The target is an FAD/FMN-containing dehydrogenase from Campylobacterales.

Target sequence: MKKYLLAALVLSVTLFADIKVGDAFPKITLQDQFGKAHMLSRQDRLILMAFEKDVSIGLSDYLKNKGNTFLSQYHARFISDISSMPSFITSMFALPKMRKYPFPLLLIRDDSGKIFDRREGKITVYTLKNFKVSSVKFLTVKDLDAIFRRP

Starting minibinder sequence: MSEEERERRKRLAERMADIARESGWLEYLDKDDLSEDELYDLMEEIALKYLNEETVEEVEAEL

Backbone model:
């Protein structure tokens, strides 16, 4: 009886190992579309994550019209989870297209992205202060001008 | 390349084309104006000419 209750609690904790307000953001290093490694750091204030291809496309279209320094100006990172993309599609078609973007696009290609919150059709936006999560929002492209209004 | 390996790669190309068509990736990649025959020819070219033996095995495992 007690053994099964403890096992159930352990399973519940591992299934809900998500990132909440007040948590330290995970220390991750991701490659961009050129294979260059980027480590997230204490200077990062906004993490914008896309977990669906239409969300990633919409965010990419928004950002490609902002110029090549826009993300760095706002201490922001764009992370796209492409783990569901077949490798031949990634290598032969997607990466060449992404290399034309004027910004670094950080790519999750394995299953490590499942620790992050998401909502269908939404961009996940973590706001960080000293690498701790101060807010989590689920936004559309229409909402982005409001979050990028202030430097 | 042996005839046996060439036939393996042609079968792989058919599956690659089916995945590309069914998943909606063609529209994302600006390839939605290809006919079915053109799509299969493109995937066959990739499978025969651009995938090495190690990569063929990796792609097969994914499909």
């Amino acid at each position: 009886m007690k053994k099964y209750l403890l096992a159930a609690l352990v399973l519940s904790v591992t299934l809900f190992a998500d990132i909440k307000v007040g948590d330290a953001f995970p220390k991750i290093t991701l490659q961009d579309q050129f294979g260059k490694a980027h480590m997230l750091s204490r200077q990062d204030r906004l993490i914008l994550m896309a977990f669906e291809k239409d969300v990633s496309i919409g965010l990419s279209d928004y950002l490609k019209n902002k110029g090549n320094t826009f993300l760095s100006q706002y201490h922001a990172r764009f992370i796209s989870d492409i783990s569901s993309m077949p490798s031949f599609i990634t290598s032969m078609f997607a990466l060449p297209k992404m290399r034309k973007y004027p910004f670094p696009l950080l790519l999750i290609r394995d299953d490590s992205g499942k620790i992050f919150d998401r909502r269908e059709g939404k961009i996940t936006v973590y706001t960080l202060k000293n690498f701790k999560v101060s807010s989590v929002k689920f936004l559309t492209v229409k909402d982005l001008d409001a979050i990028f209004r202030r430097p | 390349m042996s005839e046996e390996e060439r036939e393996r790669r042609k079968r792989l190309a058919e599956r690659m084309a089916d995945i590309a068509r069914e998943s909606g990736w063609l529209e994302y990649l600006d390839k939605d104006d290809l006919s079915e025959d053109e799509l299969y020819d493109l995937m066959e070219e990739i499978a025969l000419k651009y995938l090495n033996e190690e990569t063929v095995e990796e792609v097969e495992a994914e499909l």

All structures and outcomes here come from computational prediction, and real binding may differ.

The first design mutates the binder's glutamate 27 to isoleucine, in a loop where it has no steady target contact. Is it predicted to bind better or worse than the starting design?

Result: Neither; predicted binding is about the same. Ile27 reaches the target's Ile57, but the binder's Lys31 loses the target's Phe93, so gains and losses may cancel. The starting design remains the best design so far.

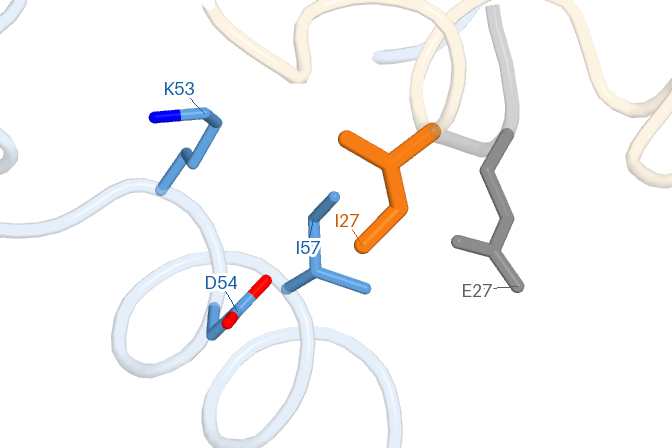
Glutamate 27 to isoleucine, with the old side chain gray, the new one orange and the target's Lys53, Asp54 and Ile57 blue. In every panel, a dashed line is a polar contact in that particular model; the text goes by what most predictions agree on, which may be fewer bonds.

The binder's Tyr50, in helix 2, rests against the target's Met92. If we mutate tyrosine 50 to phenylalanine, does predicted binding drop?

Result: No, it holds steady. The ring still meets Met92, suggesting that the hydroxyl matters little. The mutation is not kept.

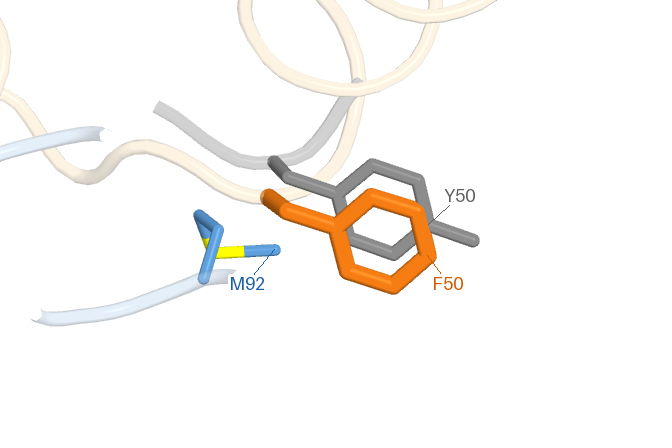
Tyrosine 50 to phenylalanine, beside the target's Met92.

The binder's loop residue Leu29 touches the target's Ile89 and Phe93. What does mutating leucine 29 to phenylalanine do to predicted affinity?

Result: It raises it. Phe29 keeps both contacts and adds the target's Ala94 and Lys97. The larger ring probably covers this mostly hydrophobic patch more fully. This becomes the best design so far.

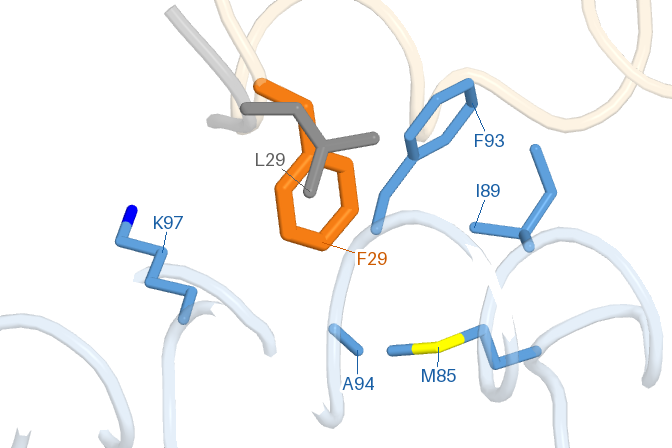
Leucine 29 to phenylalanine, with the target's Ile89, Phe93, Ala94 and Lys97.

In the binder's helix 2, Leu42 and Ile46 both touch the target's Phe93, and Ile46 also meets Met92. What happens with leucine 42 to threonine and isoleucine 46 to serine together?

Result: Predicted binding stays level. Both smaller, polar residues lose Phe93, though Ser46 still reaches Met92. New contacts elsewhere, including the binder's Thr55 with the target's Phe88, may compensate. Neither mutation is kept.

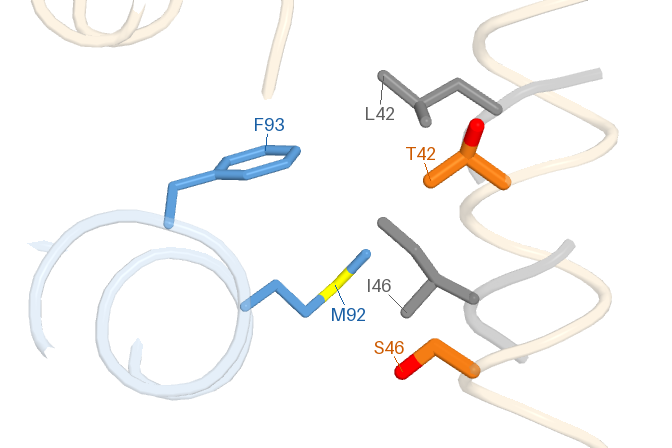
Leucine 42 to threonine and isoleucine 46 to serine, near the target's Met92 and Phe93.

In the binder's loop, Tyr28 lies against the target's Lys53, Asp54 and Ile57 and hydrogen-bonds to Asp54, while Lys31 touches the target's Phe93. Assume we mutate tyrosine 28 to leucine and lysine 31 to phenylalanine. Is binding predicted to drop?

Result: Yes, it is predicted to drop, so both are discarded. Phe31 still meets Phe93, but Leu28 loses Asp54. The missing hydrogen bond may matter, although the two mutations cannot be judged separately.

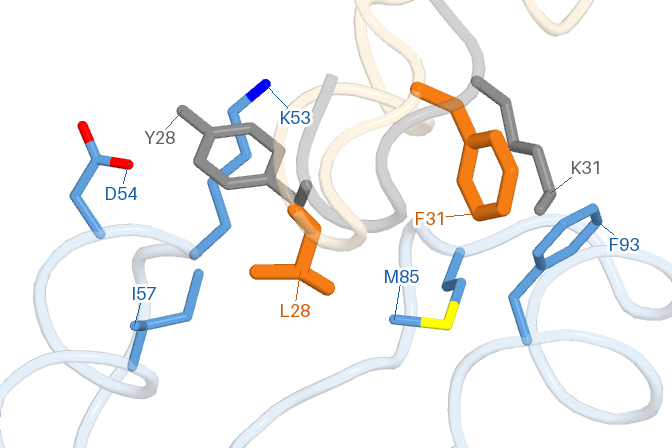
Tyrosine 28 to leucine and lysine 31 to phenylalanine, with the target's Lys53, Asp54, Ile57 and Phe93.

The binder's terminal Leu63 has no steady target contact in the best design so far. Does mutating leucine 63 to isoleucine make predicted binding better or worse?

Result: Better, and the mutation is kept. Ile63 makes no steady contact either. The neighbouring Glu62 now touches the target's Pro86, but the contacts offer no clear explanation.

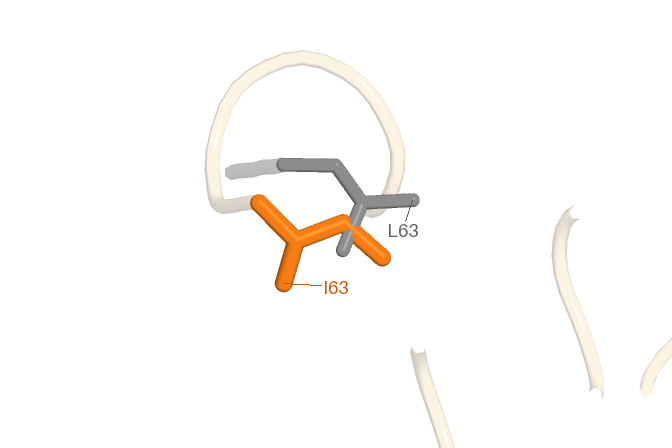
Leucine 63 to isoleucine, with no target residue close enough to show.

The binder's loop residue Trp25 sits against the target's Lys53 and Met85. If we mutate tryptophan 25 to tyrosine, does predicted binding drop?

Result: Yes, it drops, and Trp25 stays. Tyr25 adds the target's Pro86 and Ile89, plus hydrogen bonds to Ser84 and the Met85 backbone. More contacts need not mean a better fit; tryptophan's broader ring may fill the space better.

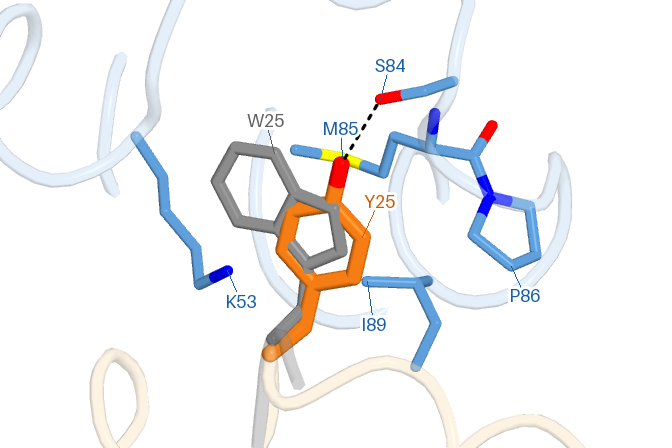
Tryptophan 25 to tyrosine, with the target's Lys53, Ser84, Met85, Pro86 and Ile89.

Ser23, in the binder's helix 1, touches the target's Pro86 and makes a backbone hydrogen bond to its Lys53. What does serine 23 to tyrosine do to predicted affinity?

Result: It reduces it sharply, and Ser23 stays. Tyr23 only grazes Lys53, and both the binder's Ser23 and Gly24 backbone bonds to that lysine disappear. There is probably too little room for a bulky ring.

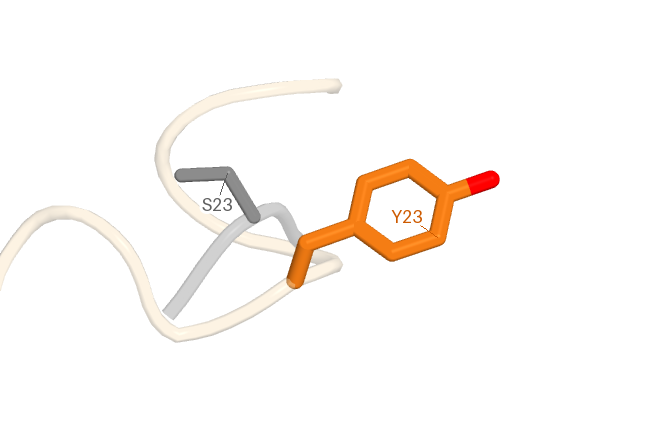
Serine 23 to tyrosine, with the old binder laid onto the new pose and no target residue close enough to show.

Also in the binder's helix 1, Ile19 contacts the target's Pro86 and Phe88. What happens when the design carries isoleucine 19 to valine?

Result: Predicted binding improves. Val19 keeps both contacts, and the binder's Phe29 gains the target's Met85. The shorter side chain may let the surfaces settle together more comfortably. The best design so far now carries Val19, Phe29 and Ile63.

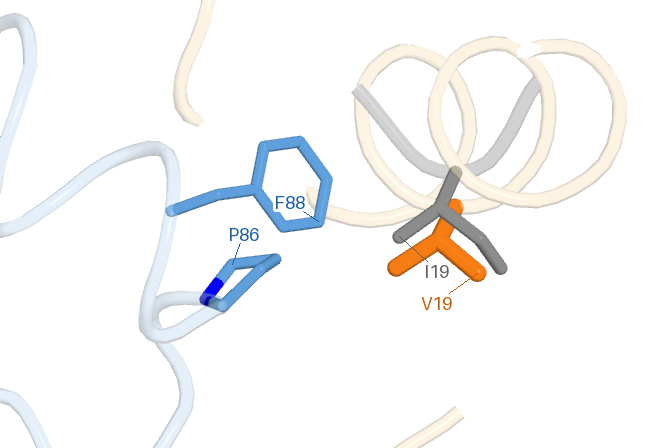
Isoleucine 19 to valine, against the target's Pro86 and Phe88.

The binder's Trp25 now hydrogen-bonds to the target's Ser84 as well as touching Lys53 and Met85. Assume tryptophan 25 to tyrosine is introduced here. Is binding predicted to drop?

Result: Yes, it is predicted to fall, and the design is set aside. Tyr25 gains the target's Ile89 but lacks the Ser84 bond. Since tyrosine fared worse earlier even with that bond, ring size or shape is the likelier cause.

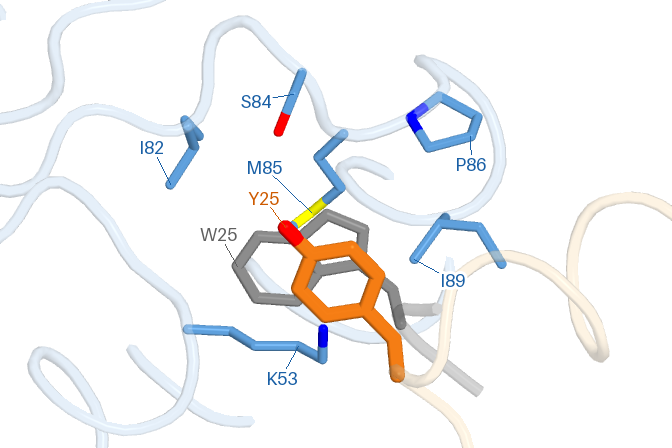
Tryptophan 25 to tyrosine, among the target's Lys53, Ser84, Met85 and Ile89.

The binder's loop residue Leu26 only brushes the target's Ile89. Is a design with leucine 26 to glutamine predicted to bind better or worse?

Result: Much worse, so Leu26 stays. Gln26 has no steady target contact, and the binder's Ala20, Ser23 and Trp25 each lose an interaction. Leucine may support the loop's shape in a way that polar glutamine cannot.

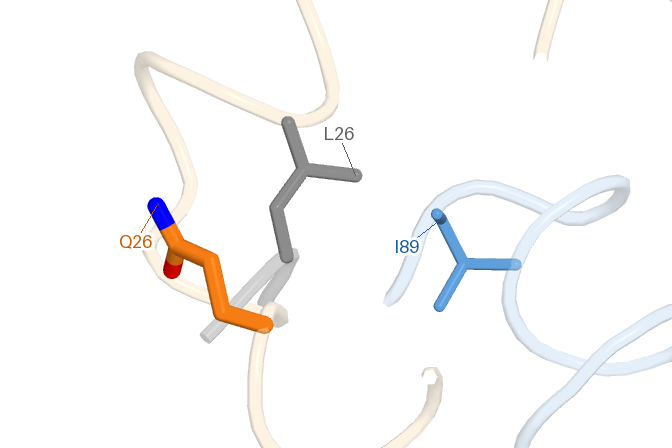
Leucine 26 to glutamine, near the target's Ile89.

The binder's Glu27 now lies near the target's Asp54, which is also negatively charged. If we mutate glutamate 27 to isoleucine in this design, does predicted binding drop?

Result: Yes, steeply, and the mutation is rejected. The like-charge pairing is gone, but Ile27 finds no steady partner, and the binder's Phe29 loses the target's Met85. These changes hardly explain so large a fall from a mutation that was neutral before.

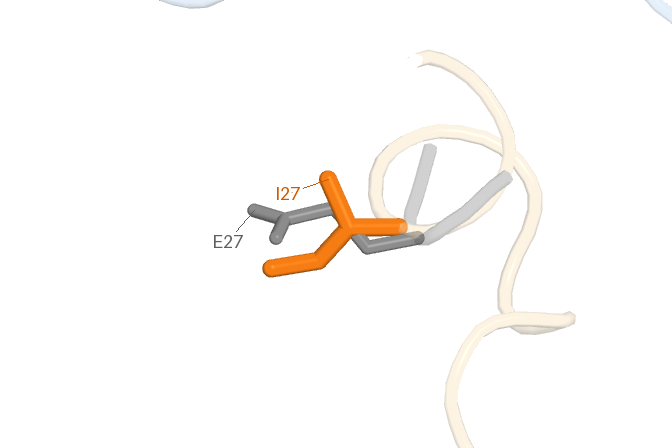
Glutamate 27 to isoleucine, with no target residue near enough to draw.

Val59, in the binder's helix 3, rests on the target's Phe88. What does valine 59 to isoleucine do to predicted affinity?

Result: It reduces it, and Val59 stays. Ile59 still meets Phe88, but the binder's Tyr50 loses the target's Met92. The extra carbon may disturb the neighbouring packing.

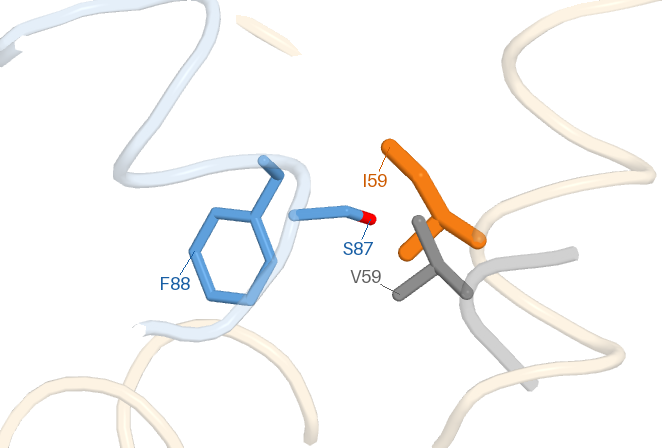
Valine 59 to isoleucine, beside the target's Ser87 and Phe88.

The binder's Trp25 contacts the target's Lys53, Ser84 and Met85, and its Val59 contacts Phe88. What happens with tryptophan 25 to tyrosine and valine 59 to isoleucine combined?

Result: Predicted binding deteriorates greatly, and neither is kept. Both positions retain their partners, yet the binder's Phe29 loses the target's Met85 and Ile89. Each mutation was unfavorable alone, and their costs appear to accumulate.

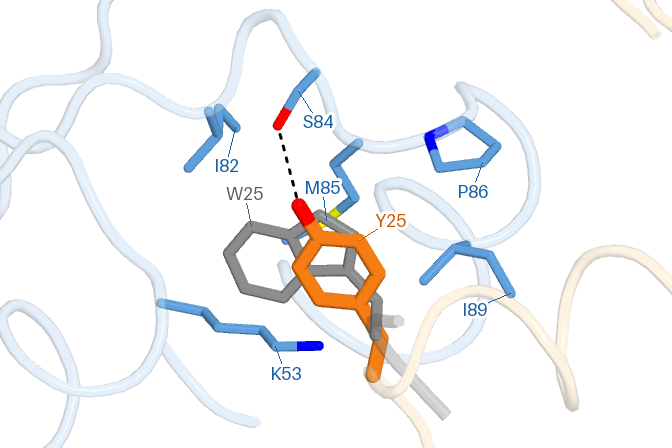
Tryptophan 25 to tyrosine, with the target's Lys53, Ser84, Met85 and Ile89.

The binder's Ala20, in helix 1, touches the target's Phe88. Its Tyr28 meets the target's Lys53 and Ile57 and hydrogen-bonds to Asp54 and Lys97. Assume we mutate alanine 20 to methionine and tyrosine 28 to arginine. Is binding predicted to drop?

Result: Yes, a drop is predicted, and both are discarded. Met20 adds the target's Ile89 and Phe93, but Arg28 loses the Asp54 bond, and the binder's Val19 and Ser23 leave the target's Pro86. Either mutation could be responsible.

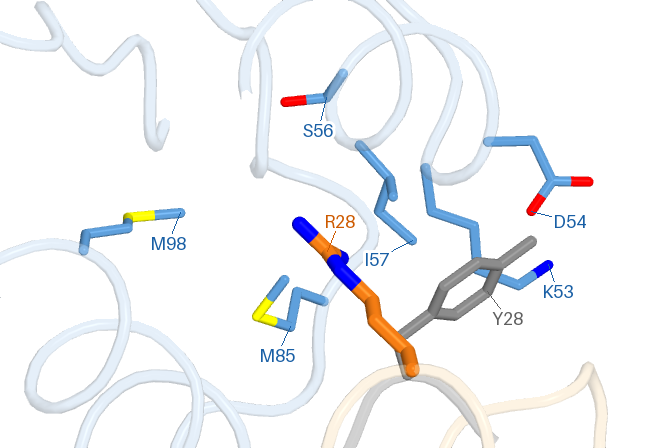
Tyrosine 28 to arginine, near the target's Lys53, Asp54 and Ile57.

Return to the binder's Val59, which touches the target's Phe88. Is valine 59 to tyrosine predicted to bind better or worse?

Result: Worse, so valine remains. Tyr59 adds the target's Ser87, but the binder's Tyr50 loses the target's Met92, just as with isoleucine. Both results suggest that this position suits a compact side chain.

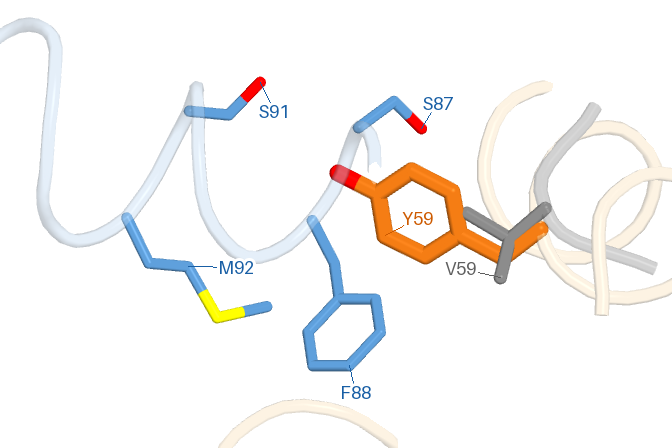
Valine 59 to tyrosine, with the target's Ser87, Phe88 and Met92.

The binder's Ile46, in helix 2, contacts the target's Met92. If we mutate isoleucine 46 to leucine, does predicted binding drop?

Result: Yes, it drops, and Ile46 stays. Leu46 adds the target's Phe88, while the binder's Phe29 loses the target's Met85. Leucine's different branching may shift the fit, though isoleucine seems not to be essential, since the design with Thr42 and Ser46 held level.

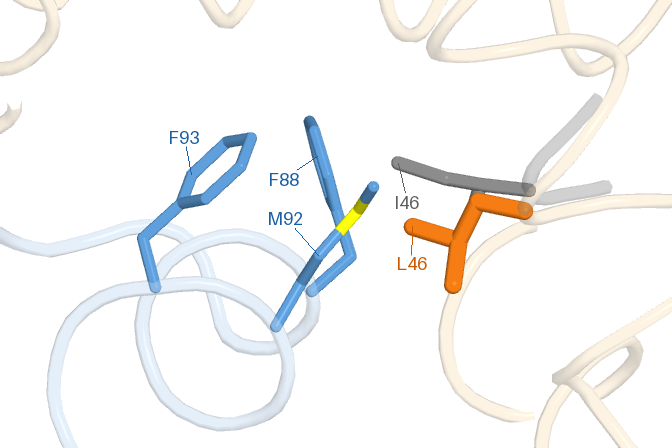
Isoleucine 46 to leucine, beside the target's Phe88, Met92 and Phe93.

Glu62, in the binder's helix 3, touches the target's Pro86 and Ser87 and hydrogen-bonds to Ser87, including its backbone. What does glutamate 62 to arginine do to predicted affinity?

Result: It reduces it greatly, and Glu62 stays. Arg62 still hydrogen-bonds to Ser87 but no longer nestles against it or Pro86. Ser87 begins a target helix, where exposed backbone NH groups probably favor a negative carboxylate over a positive arginine.

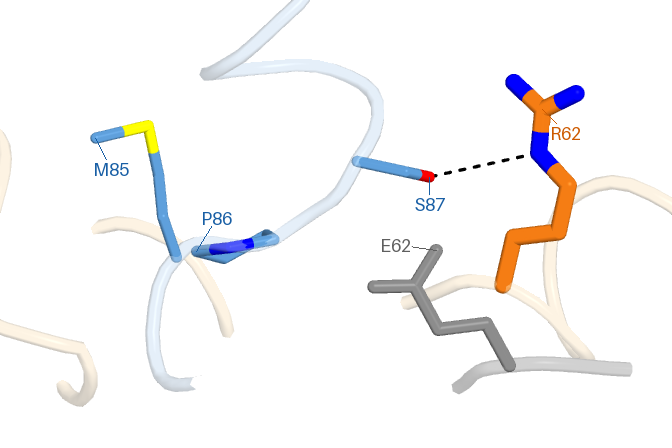
Glutamate 62 to arginine, near the target's Pro86 and Ser87.

The binder's Ser23 touches the target's Pro86, and its Glu27 sits near the target's Asp54. What happens with serine 23 to glycine and glutamate 27 to isoleucine together?

Result: Predicted binding improves, and both are kept. Gly23 makes a backbone hydrogen bond to the target's Lys53, Ile27 lies against Lys53 and Ile57, and the binder's Trp25 gains the target's Pro86 and Ile89. Ile27 alone fared far worse in this background, so glycine may let the loop seat it. Glycine was never tested alone, however.

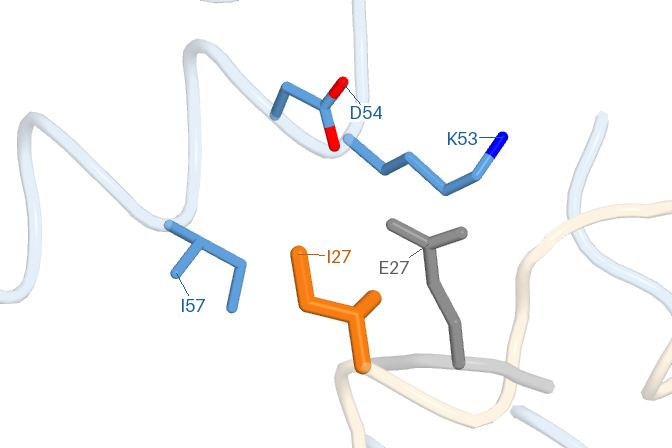
Glutamate 27 to isoleucine, with the target's Lys53, Asp54 and Ile57.

This design is the best overall and is predicted to bind far better than the start. It carries Val19, Gly23, Ile27, Phe29 and Ile63.

Final sequence: MSEEERERRKRLAERMADVAREGGWLIYFDKDDLSEDELYDLMEEIALKYLNEETVEEVEAEI

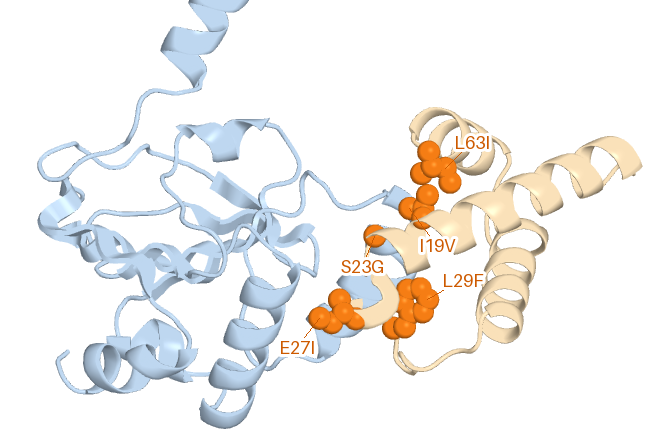
The final complex, with the target pale blue, the binder pale orange and the side chains that differ from the start as orange spheres.

The predictions favor hydrophobic coverage of the target's Phe88, Ile89, Met92 and Phe93. The binder's Met16, Val19, Met43, Val59 and Ile63 meet Phe88, with compact valine preferred at 19 and 59. Its Phe29 covers Ile89 and Phe93, while Leu42, Ile46 and Tyr50 line the Met92 and Phe93 side, where some substitutions are tolerated.

Around the target's Lys53, Ile57 and Met85, the predictions favor the binder's aromatic Trp25 and Tyr28, supported by Leu26, with Gly23 and Ile27 introduced as a pair. At the target's Ser87, they favor the binder's acidic Glu62.

They argue against a bulky residue at binder position 23, tyrosine at 25, glutamine at 26, leucine at 46, larger side chains at 59 and arginine at 62. Extra contacts alone do not ensure better predicted binding, and a mutation's effect can depend on the rest of the design.